Researcher: Which surface of the target, an ABC transporter domain-containing protein, does this nanobody cover?

The target sequence is MIKISDLTVKYKNEKAIDSLSLSIEKGKTYAIIGKSGCGKTTLLYTIAGLISNYEGKLEIEGETSLILQNLGLFNWFTVYKNIELGLNKYKFTKKQKEKLVNDVLKELDLLSFKNKYPKELSGGQKQRVAIARTIISNPETLLLDEATSALDSINKEKIQDLLLDIKDKRNNTMILVTHSIEEAVFLGEYIVVMKDGKIHSIINNRYFGDKDIRKKQEYIEICNEVRGKLYD

The starting nanobody is EVQLVESGGGLVQPGRSLTLSCAASGSILFVYTTGWYRQAPGKQRELVAAISPWGIKYADSVKGRFTISRDNAKNSIYLQMNSLRPEDTALYYCARNADYDPLELYWGQGTQVTVSS

Co-folded model of the target and the binder:
């Protein structure tokens, strides 16, 4: 459960978030969409604890873990070491860390790459490393900052499918920020439309969870509904 | 556009301390892997220290002597350099990874640190 009450965040005397209230239900996926400058990234970073200078109240149950648009991989670390960083705020023995890292490497089909560096990986493989680092600590909430935006459409869909699989298996709460209506509809159980630092509307996605939805007319219907809210 | 401006360099005697600052405009630093690199005359540019939301990396040659930190409110990173040695003499650069490619870096102009007796 994440409860946001009258949140205000300012940059250079302008309100990036303006008295915003939102409740995030445990185990649900919220896709936050809006035009550039609407405050969606600021909201995500505030929930992640990266922005602490705010007014209002923010109540977060459990640990959050963030996947960044830029992935945040250390070029000088192997795949193994980059993933291991996801355990940094916890006290694990060397043996415990090895087990957790190897398990998540298997889960994300990265085991053969564990001693390779980011420069030796495809874009999709780099993405899977960032996901592994995020999920390795089994966080209550996953935060995704346009995590597929750099991928071509085929690889983007593969990562989106993987994210749904992780959600189904681990029952995490997910909050994602995206510019893509199609991504918001595919991944979002609730689609939060933001405008000018405020919540404009919340759409309950009645087709959430259908991995074949991209092939169906219902997908177009929901995408059009979201598009209507973005531009009304 | 991203601008990184280093400051705090200078001439110091061996064993002394110096603090470098890097301020950014046009981009929020705290969500990126950012850090300090240095280039001594006739040598290749090398990592000194890097910081990200997940952790910190130091070069072996500076562990225990240098400390990287950040101030999210000032959109800045710092390098505290203690027990300076002549071999620390170099042009020090602030760098941030590119938006969609963690292998590409945006660079500042650099600040000179000279350690000599």
């Amino acid at each position: 459960m994440i409860k946001i009450s009258d949140l205000t965040v300012k940059y250079k005397n302008e309100k990036a978030i303006d008295s915003l209230s939102l409740s995030i239900e445990k185990g649900k996926t919220y896709a936050i969409i809006g035009k550039s400058g609407c405050g969606k990234t600021t909201l995500l970073y505030t929930i992640a604890g990266l922005i602490s200078n705010y007014e209002g109240k923010l109540e977060i149950e459990g640990e959050t873990s963030l996947i960044l648009q830029n992935l945040g991989l250390f070029n000088w670390f192997t795949v193994y070491k980059n993933i291991e960083l996801g355990l940094n705020k916890y006290k694990f023995t060397k043996k415990q860390k090895e087990k957790l890292v190897n398990d998540v490497l298997k889960e994300l089909d990265l085991l053969s790459f564990k001693n390779k560096y980011p420069k030796e990986l495809s874009g999709g493989q780099k993405q899977r490393v960032a996901i592994a680092r995020t999920i390795i600590s089994n966080p209550e909430t996953l935060l995704l900052d346009e995590a597929t935006s750099a991928l071509d459409s085929i690889n983007k869909e593969k990562i989106q499918d993987l994210l749904l699989d992780i959600k189904d298996k681990r029952n995490n709460t997910m909050i994602l920020v995206t510019h893509s209506i199609e991504e918001a509809v595919f991944l979002g159980e609730y689609i939060v439309v933001m405008k000018d630092g405020k919540i404009h509307s919340i759409i309950n996605n009645r087709y959430f969870g259908d991995k074949d939805i991209r092939k169906k007319q219902e997908y177009i219907e929901i995408c059009n509904e979201v598009r209507g809210k973005l531009y009304d | 556009e991203v601008q990184l401006v280093e400051s705090g360099g200078g001439l110091v005697q061996p064993g002394r301390s110096l603090t470098l600052s890097c301020a950014a405009s046009g981009s929020i630093l705290f969500v990126y892997t950012t850090g300090w690199y240095r280039q001594a005359p006739g040598k290749q540019r090398e990592l000194v220290a890097a910081i990200s939301p997940w952790g910190i990396k130091y070069a072996d040659s500076v562990k225990g002597r240098f400390t990287i930190s950040r101030d999210n409110a000032k959109n800045s990173i710092y390098l505290q350099m203690n027990s300076l040695r002549p071999e620390d003499t170099a042009l020090y650069y602030c760098a941030r990874n590119a938006d969609y490619d963690p292998l590409e870096l945006y660079w500042g102009q650099g600040t000179q640190v000279t350690v000599s007796s």

Modeller: It covers a target loop running from polar Q69 and N70 to aromatic F74, W76 and F77, and a neighbouring hydrophobic patch of Y45, L50 and L68. Numbering is sequential along each chain, without an antibody scheme. All structures and binding changes here are computed predictions, not measurements.

Researcher: What does D101->L in CDR3 do?

Modeller: It gives a predicted loss of binding. D101 has no stable target contact, and the leucine mutant cannot be placed reliably, so the contacts offer no explanation.

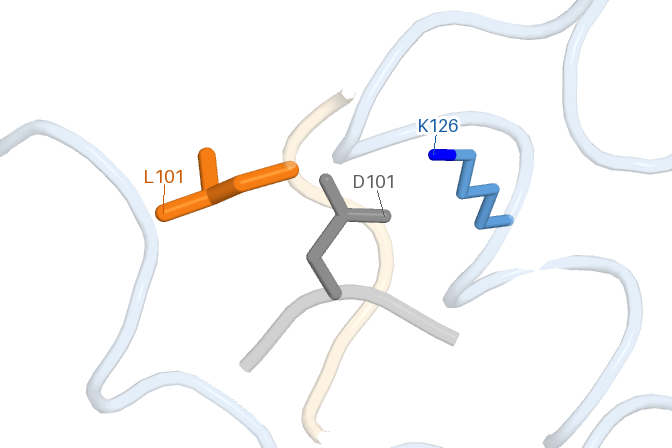
D101->L near target K126, with the old side chain gray, the new one orange and target residues blue. These views use one predicted model apiece and draw its polar contacts as dashes; only those that persist from model to model count as bonds in the text.

Researcher: And T33->V in CDR1?

Modeller: The predicted gain is large, and this mutant becomes the current lead. Threonine hydrogen-bonds to the backbone of target G72 and rests against F74. Valine swaps the hydroxyl for a methyl, giving up that bond but contacting target G72, F74 and W76. A nonpolar group of similar size probably suits these aromatic surroundings better.

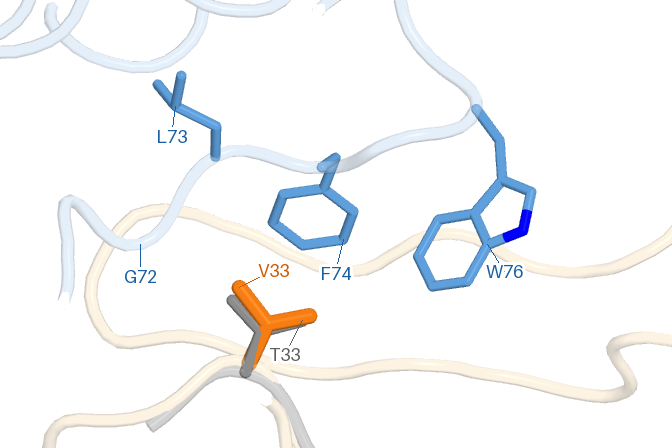
T33->V beside target G72, L73, F74 and W76.

Researcher: How does Y100->L in CDR3 compare with that lead?

Modeller: Predicted binding is essentially unchanged. Tyrosine hydrogen-bonds to target Q69 and lies against Q69 and A150, whereas leucine only grazes A150. Those contacts apparently contribute little, and the lead keeps its tyrosine.

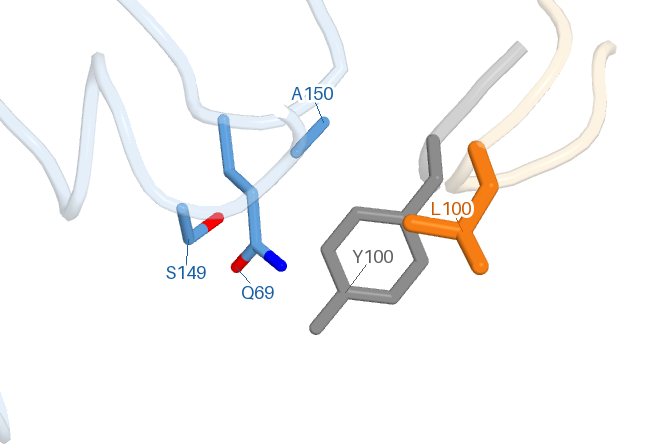
Y100->L beside target Q69, S149 and A150.

Researcher: What about V31->M/L103->I, in CDR1 and CDR3?

Modeller: Together they bring a predicted loss. V31 contacts target Y45 and L68, with a backbone hydrogen bond to N70. Methionine keeps only L68 of these and reaches target L50 and L66, while isoleucine retains leucine's contacts with target N75, P118 and K119. New interactions elsewhere, including a salt bridge from binder D101 to target K126, do not compensate. The longer methionine may shift CDR1, but neither mutation is isolated.

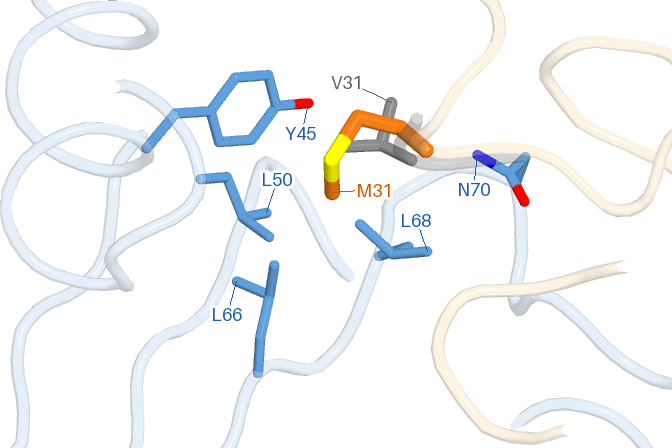
V31->M among target Y45, L50, L66, L68 and N70.

Researcher: What happens with A50->T in CDR2?

Modeller: A large loss is predicted. The binder's alanine sits against target W76, and the threonine mutant has no dependable binding pose. There may be too little room beside the indole ring for a branched side chain.

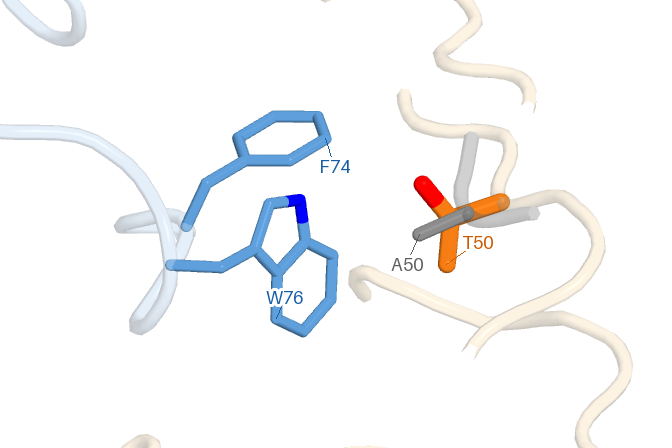
A50->T beside target F74 and W76.

Researcher: And A50->L/G55->I, both in CDR2?

Modeller: This pair also gives a large predicted loss. In the lead, A50 meets target W76 and G55 skims target F74 and N88, but the mutant's placement is uncertain. Crowding at binder position 50 would fit the threonine result, although replacing a flexible glycine could also strain the loop.

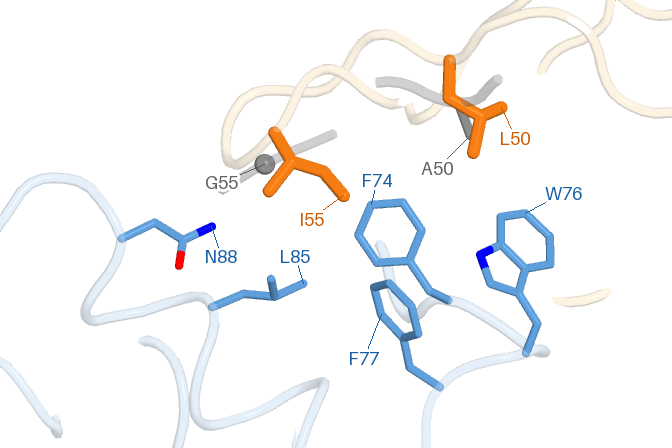
A50->L/G55->I with target F74, W76, F77, L85 and N88.

Researcher: What does A98->S in CDR3 do?

Modeller: It is predicted to be neutral and is not carried forward. Both side chains only brush target N70, so the added hydroxyl seems to find no useful partner.

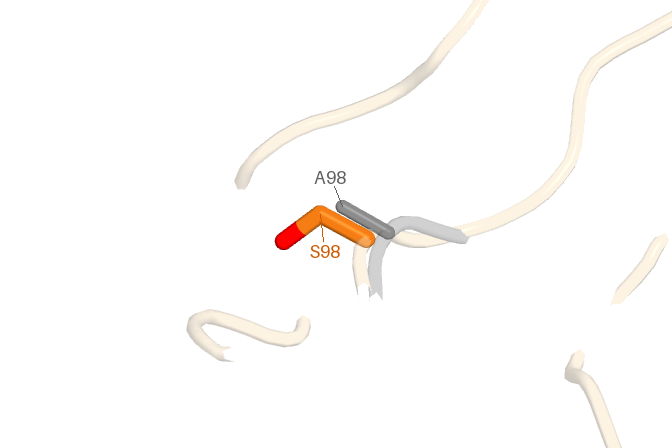
A98->S, with no target residue close enough to draw.

Researcher: How does P53->L in CDR2 fare?

Modeller: It earns a predicted gain and joins V33 in the current lead. Proline makes no lasting target contact, while leucine reaches target L50 and L68. Covering this hydrophobic patch plausibly outweighs the contact that binder F30 loses with target I51.

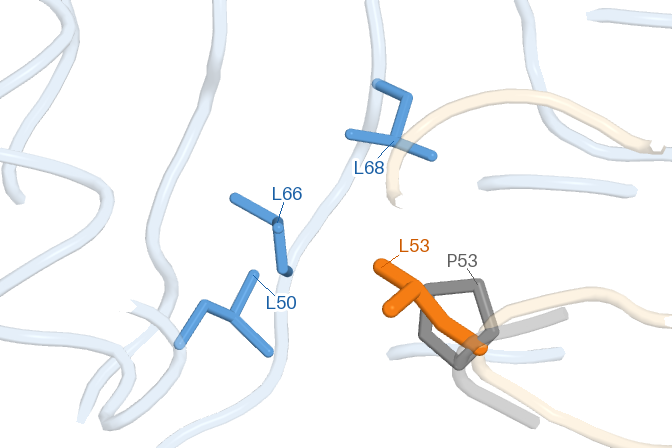
P53->L beside target L50, L66 and L68.

Researcher: What about V33->Y in CDR1?

Modeller: The result is a large predicted loss. Valine in this lead fits against target G72 and W76, whereas tyrosine yields no trustworthy pose. Taken with threonine, this suggests a site that favors a side chain both nonpolar and compact.

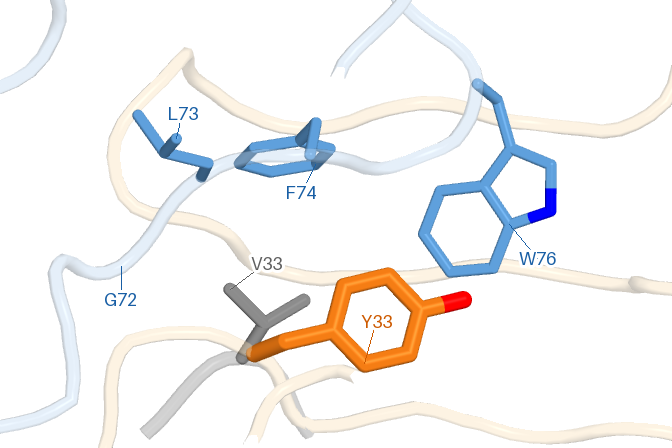
V33->Y laid onto the earlier design's pose, with target G72, L73, F74 and W76.

Researcher: And the charge reversal D99->K in CDR3?

Modeller: Predicted binding stays about level, so D99 remains. Aspartate lightly touches target Q69 and N70, and lysine settles against Q69. Both target residues are uncharged, which may explain why either charge is tolerated.

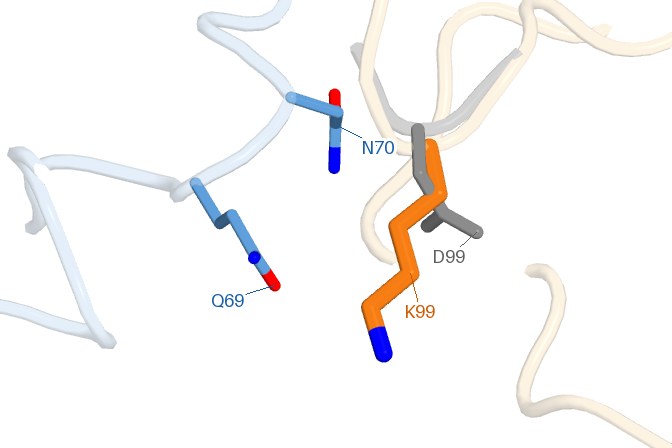
D99->K beside target Q69 and N70.

Researcher: What does Y100->F in CDR3 do?

Modeller: No appreciable change is predicted, and the lead stands. Phenylalanine preserves the contacts with target Q69 and A150 but lacks the hydroxyl that bonds to Q69. As with leucine, that bond looks dispensable, perhaps because water can satisfy the glutamine instead.

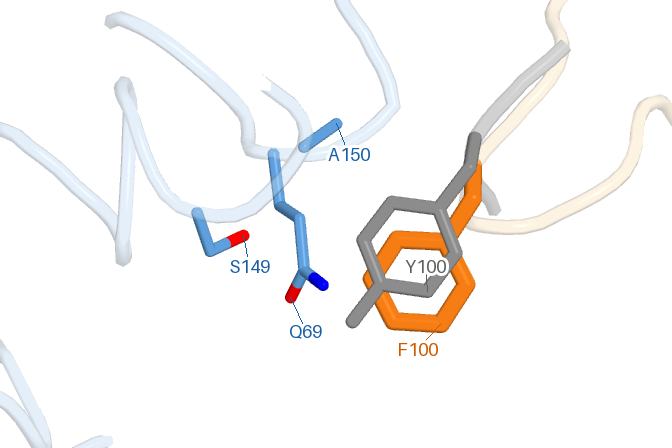
Y100->F beside target Q69, S149 and A150.

Researcher: How about V31->M/W54->A, in CDR1 and CDR2?

Modeller: They produce a large predicted loss. W54 spans target L68, G72, L85 and R133, with a backbone hydrogen bond to N88, and alanine keeps only L85 and R133. Methionine holds on to target Y45 and N70 but loses L68. Removing the broad indole is a likely cause, though methionine appears in another losing pair and may share responsibility.

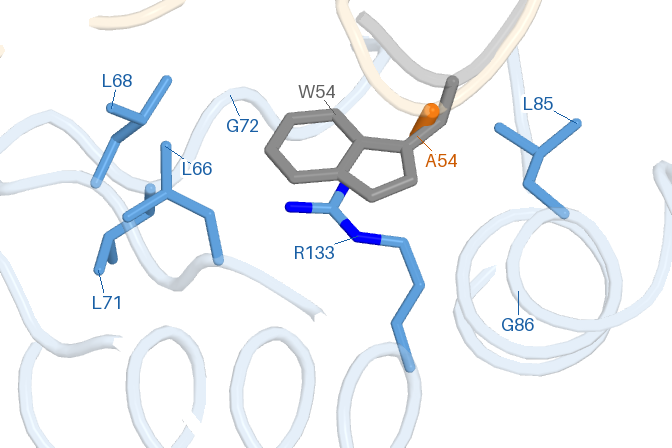
W54->A among target L66, L68, L71, G72, L85, G86 and R133.

Researcher: And F30->Q/D101->E, in CDR1 and CDR3?

Modeller: This is a predicted gain, and both mutations enter the current lead. Phenylalanine contacts target Y45 and L50, glutamine only L50, and neither acid at binder position 101 has a steady partner. Nearby, binder P102 trades its backbone bond to target N75 and its contact with K126 for contacts with N70 and L71, while binder L103 picks up target P118. CDR3 may be seated better, but the benefit cannot be assigned to either mutation.

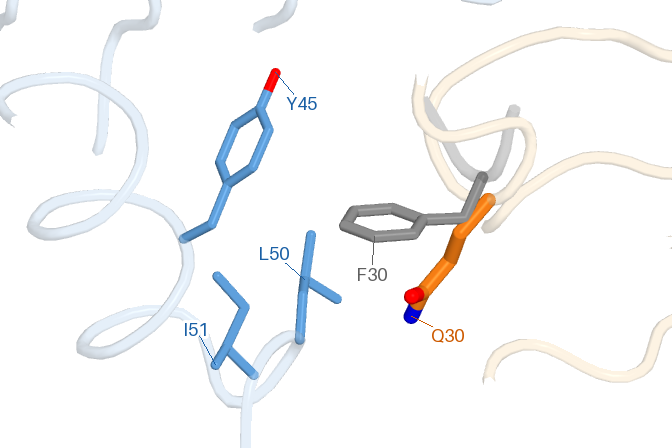
F30->Q beside target Y45, L50 and I51.

Researcher: What happens with Y32->S/A50->P, in CDR1 and CDR2?

Modeller: The predicted loss is large. Tyrosine lies against target N70, which serine scarcely reaches. Proline still meets target W76, as alanine does, but binder K57 loses target F74 and binder N97 loses a hydrogen bond to target N70. Either mutation could contribute.

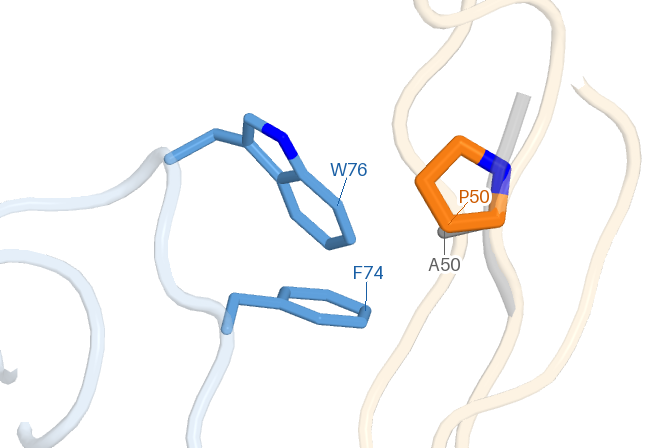
A50->P beside target F74 and W76.

Researcher: And Y32->G alone?

Modeller: It too brings a large predicted loss. Glycine makes only glancing contact with target L68 and N70, and binder P102 loses target L71, although binder I28 gains target Y45. The missing ring may matter, as may glycine's extra flexibility.

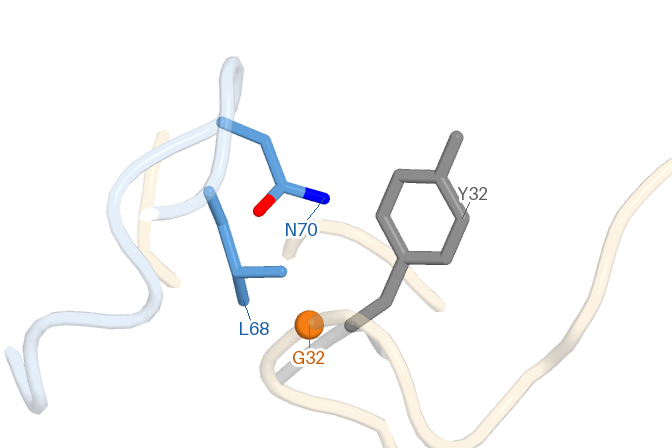
Y32->G beside target L68 and N70.

Researcher: What about Y32->V?

Modeller: Again, a large loss is predicted. Valine hardly touches target N70, and binder N97 loses both its hydrogen bonds and its packing there. Since valine is conformationally restricted, flexibility alone is an unlikely explanation. All three replacements lack the ring, which probably helps organize the binder around target N70.

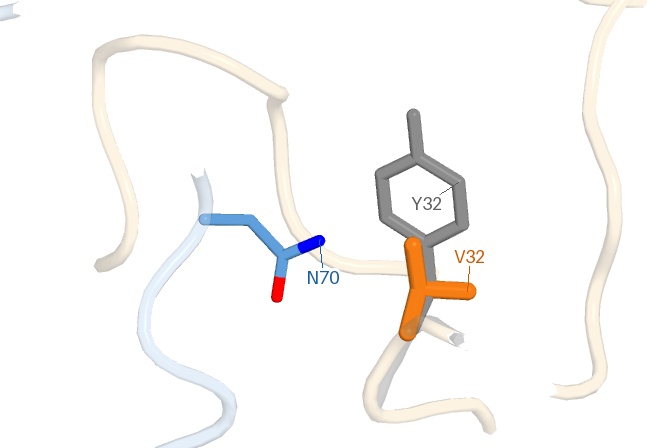
Y32->V beside target N70.

Researcher: How does N97->D in CDR3 fare?

Modeller: It shows a predicted loss. Asparagine rests against target N70 and hydrogen-bonds to its backbone and side chain, while aspartate merely grazes target L73. Binder P102 and L103 also shed contacts. Aspartate has a similar shape but is charged and lacks the amide's hydrogen-bond donor, which likely undoes the pairing.

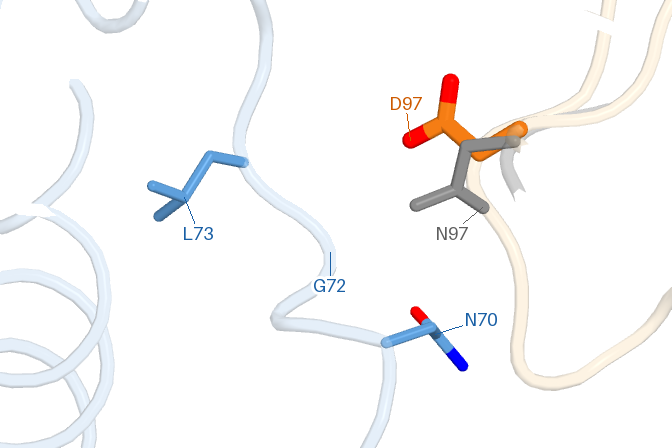
N97->D beside target N70, G72 and L73.

Researcher: Which design is best overall, and what does this target want from a binder?

Modeller: The best carries F30->Q/T33->V/P53->L/D101->E, with a large predicted gain over the start and a confidently modelled interface.

Its sequence is EVQLVESGGGLVQPGRSLTLSCAASGSILQVYVTGWYRQAPGKQRELVAAISLWGIKYADSVKGRFTISRDNAKNSIYLQMNSLRPEDTALYYCARNADYEPLELYWGQGTQVTVSS

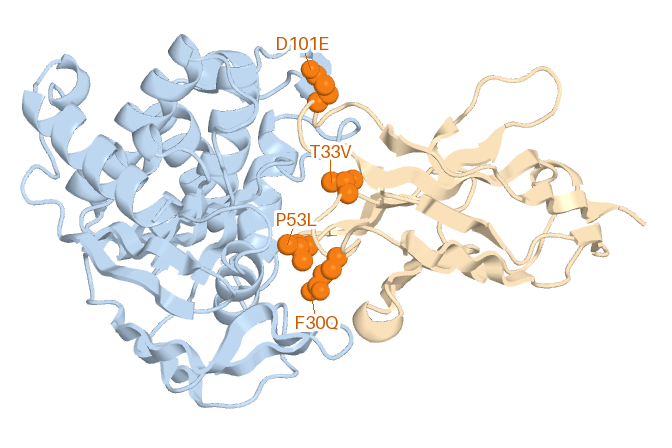
The final complex, with the target pale blue, the binder pale orange and side chains that differ from the start as orange spheres.

Modeller: The predictions favor compact nonpolar side chains against target W76, supplied by binder V33 and A50 alongside framework Y37 and L47. They favor hydrophobic cover for the target's Y45, L50 and L68 patch, from binder L53 and probably V31 and W54, though those two change only in paired mutations. Around target N70, they favor the ring of binder Y32 and the neutral amide of N97.

Binder Q30 and E101 are favored as a pair, while positions 98 to 100 tolerate the replacements tried. The changes to avoid in the binder are extra bulk at 33 or 50, a small residue at 32, aspartate at 97 and leucine at 101.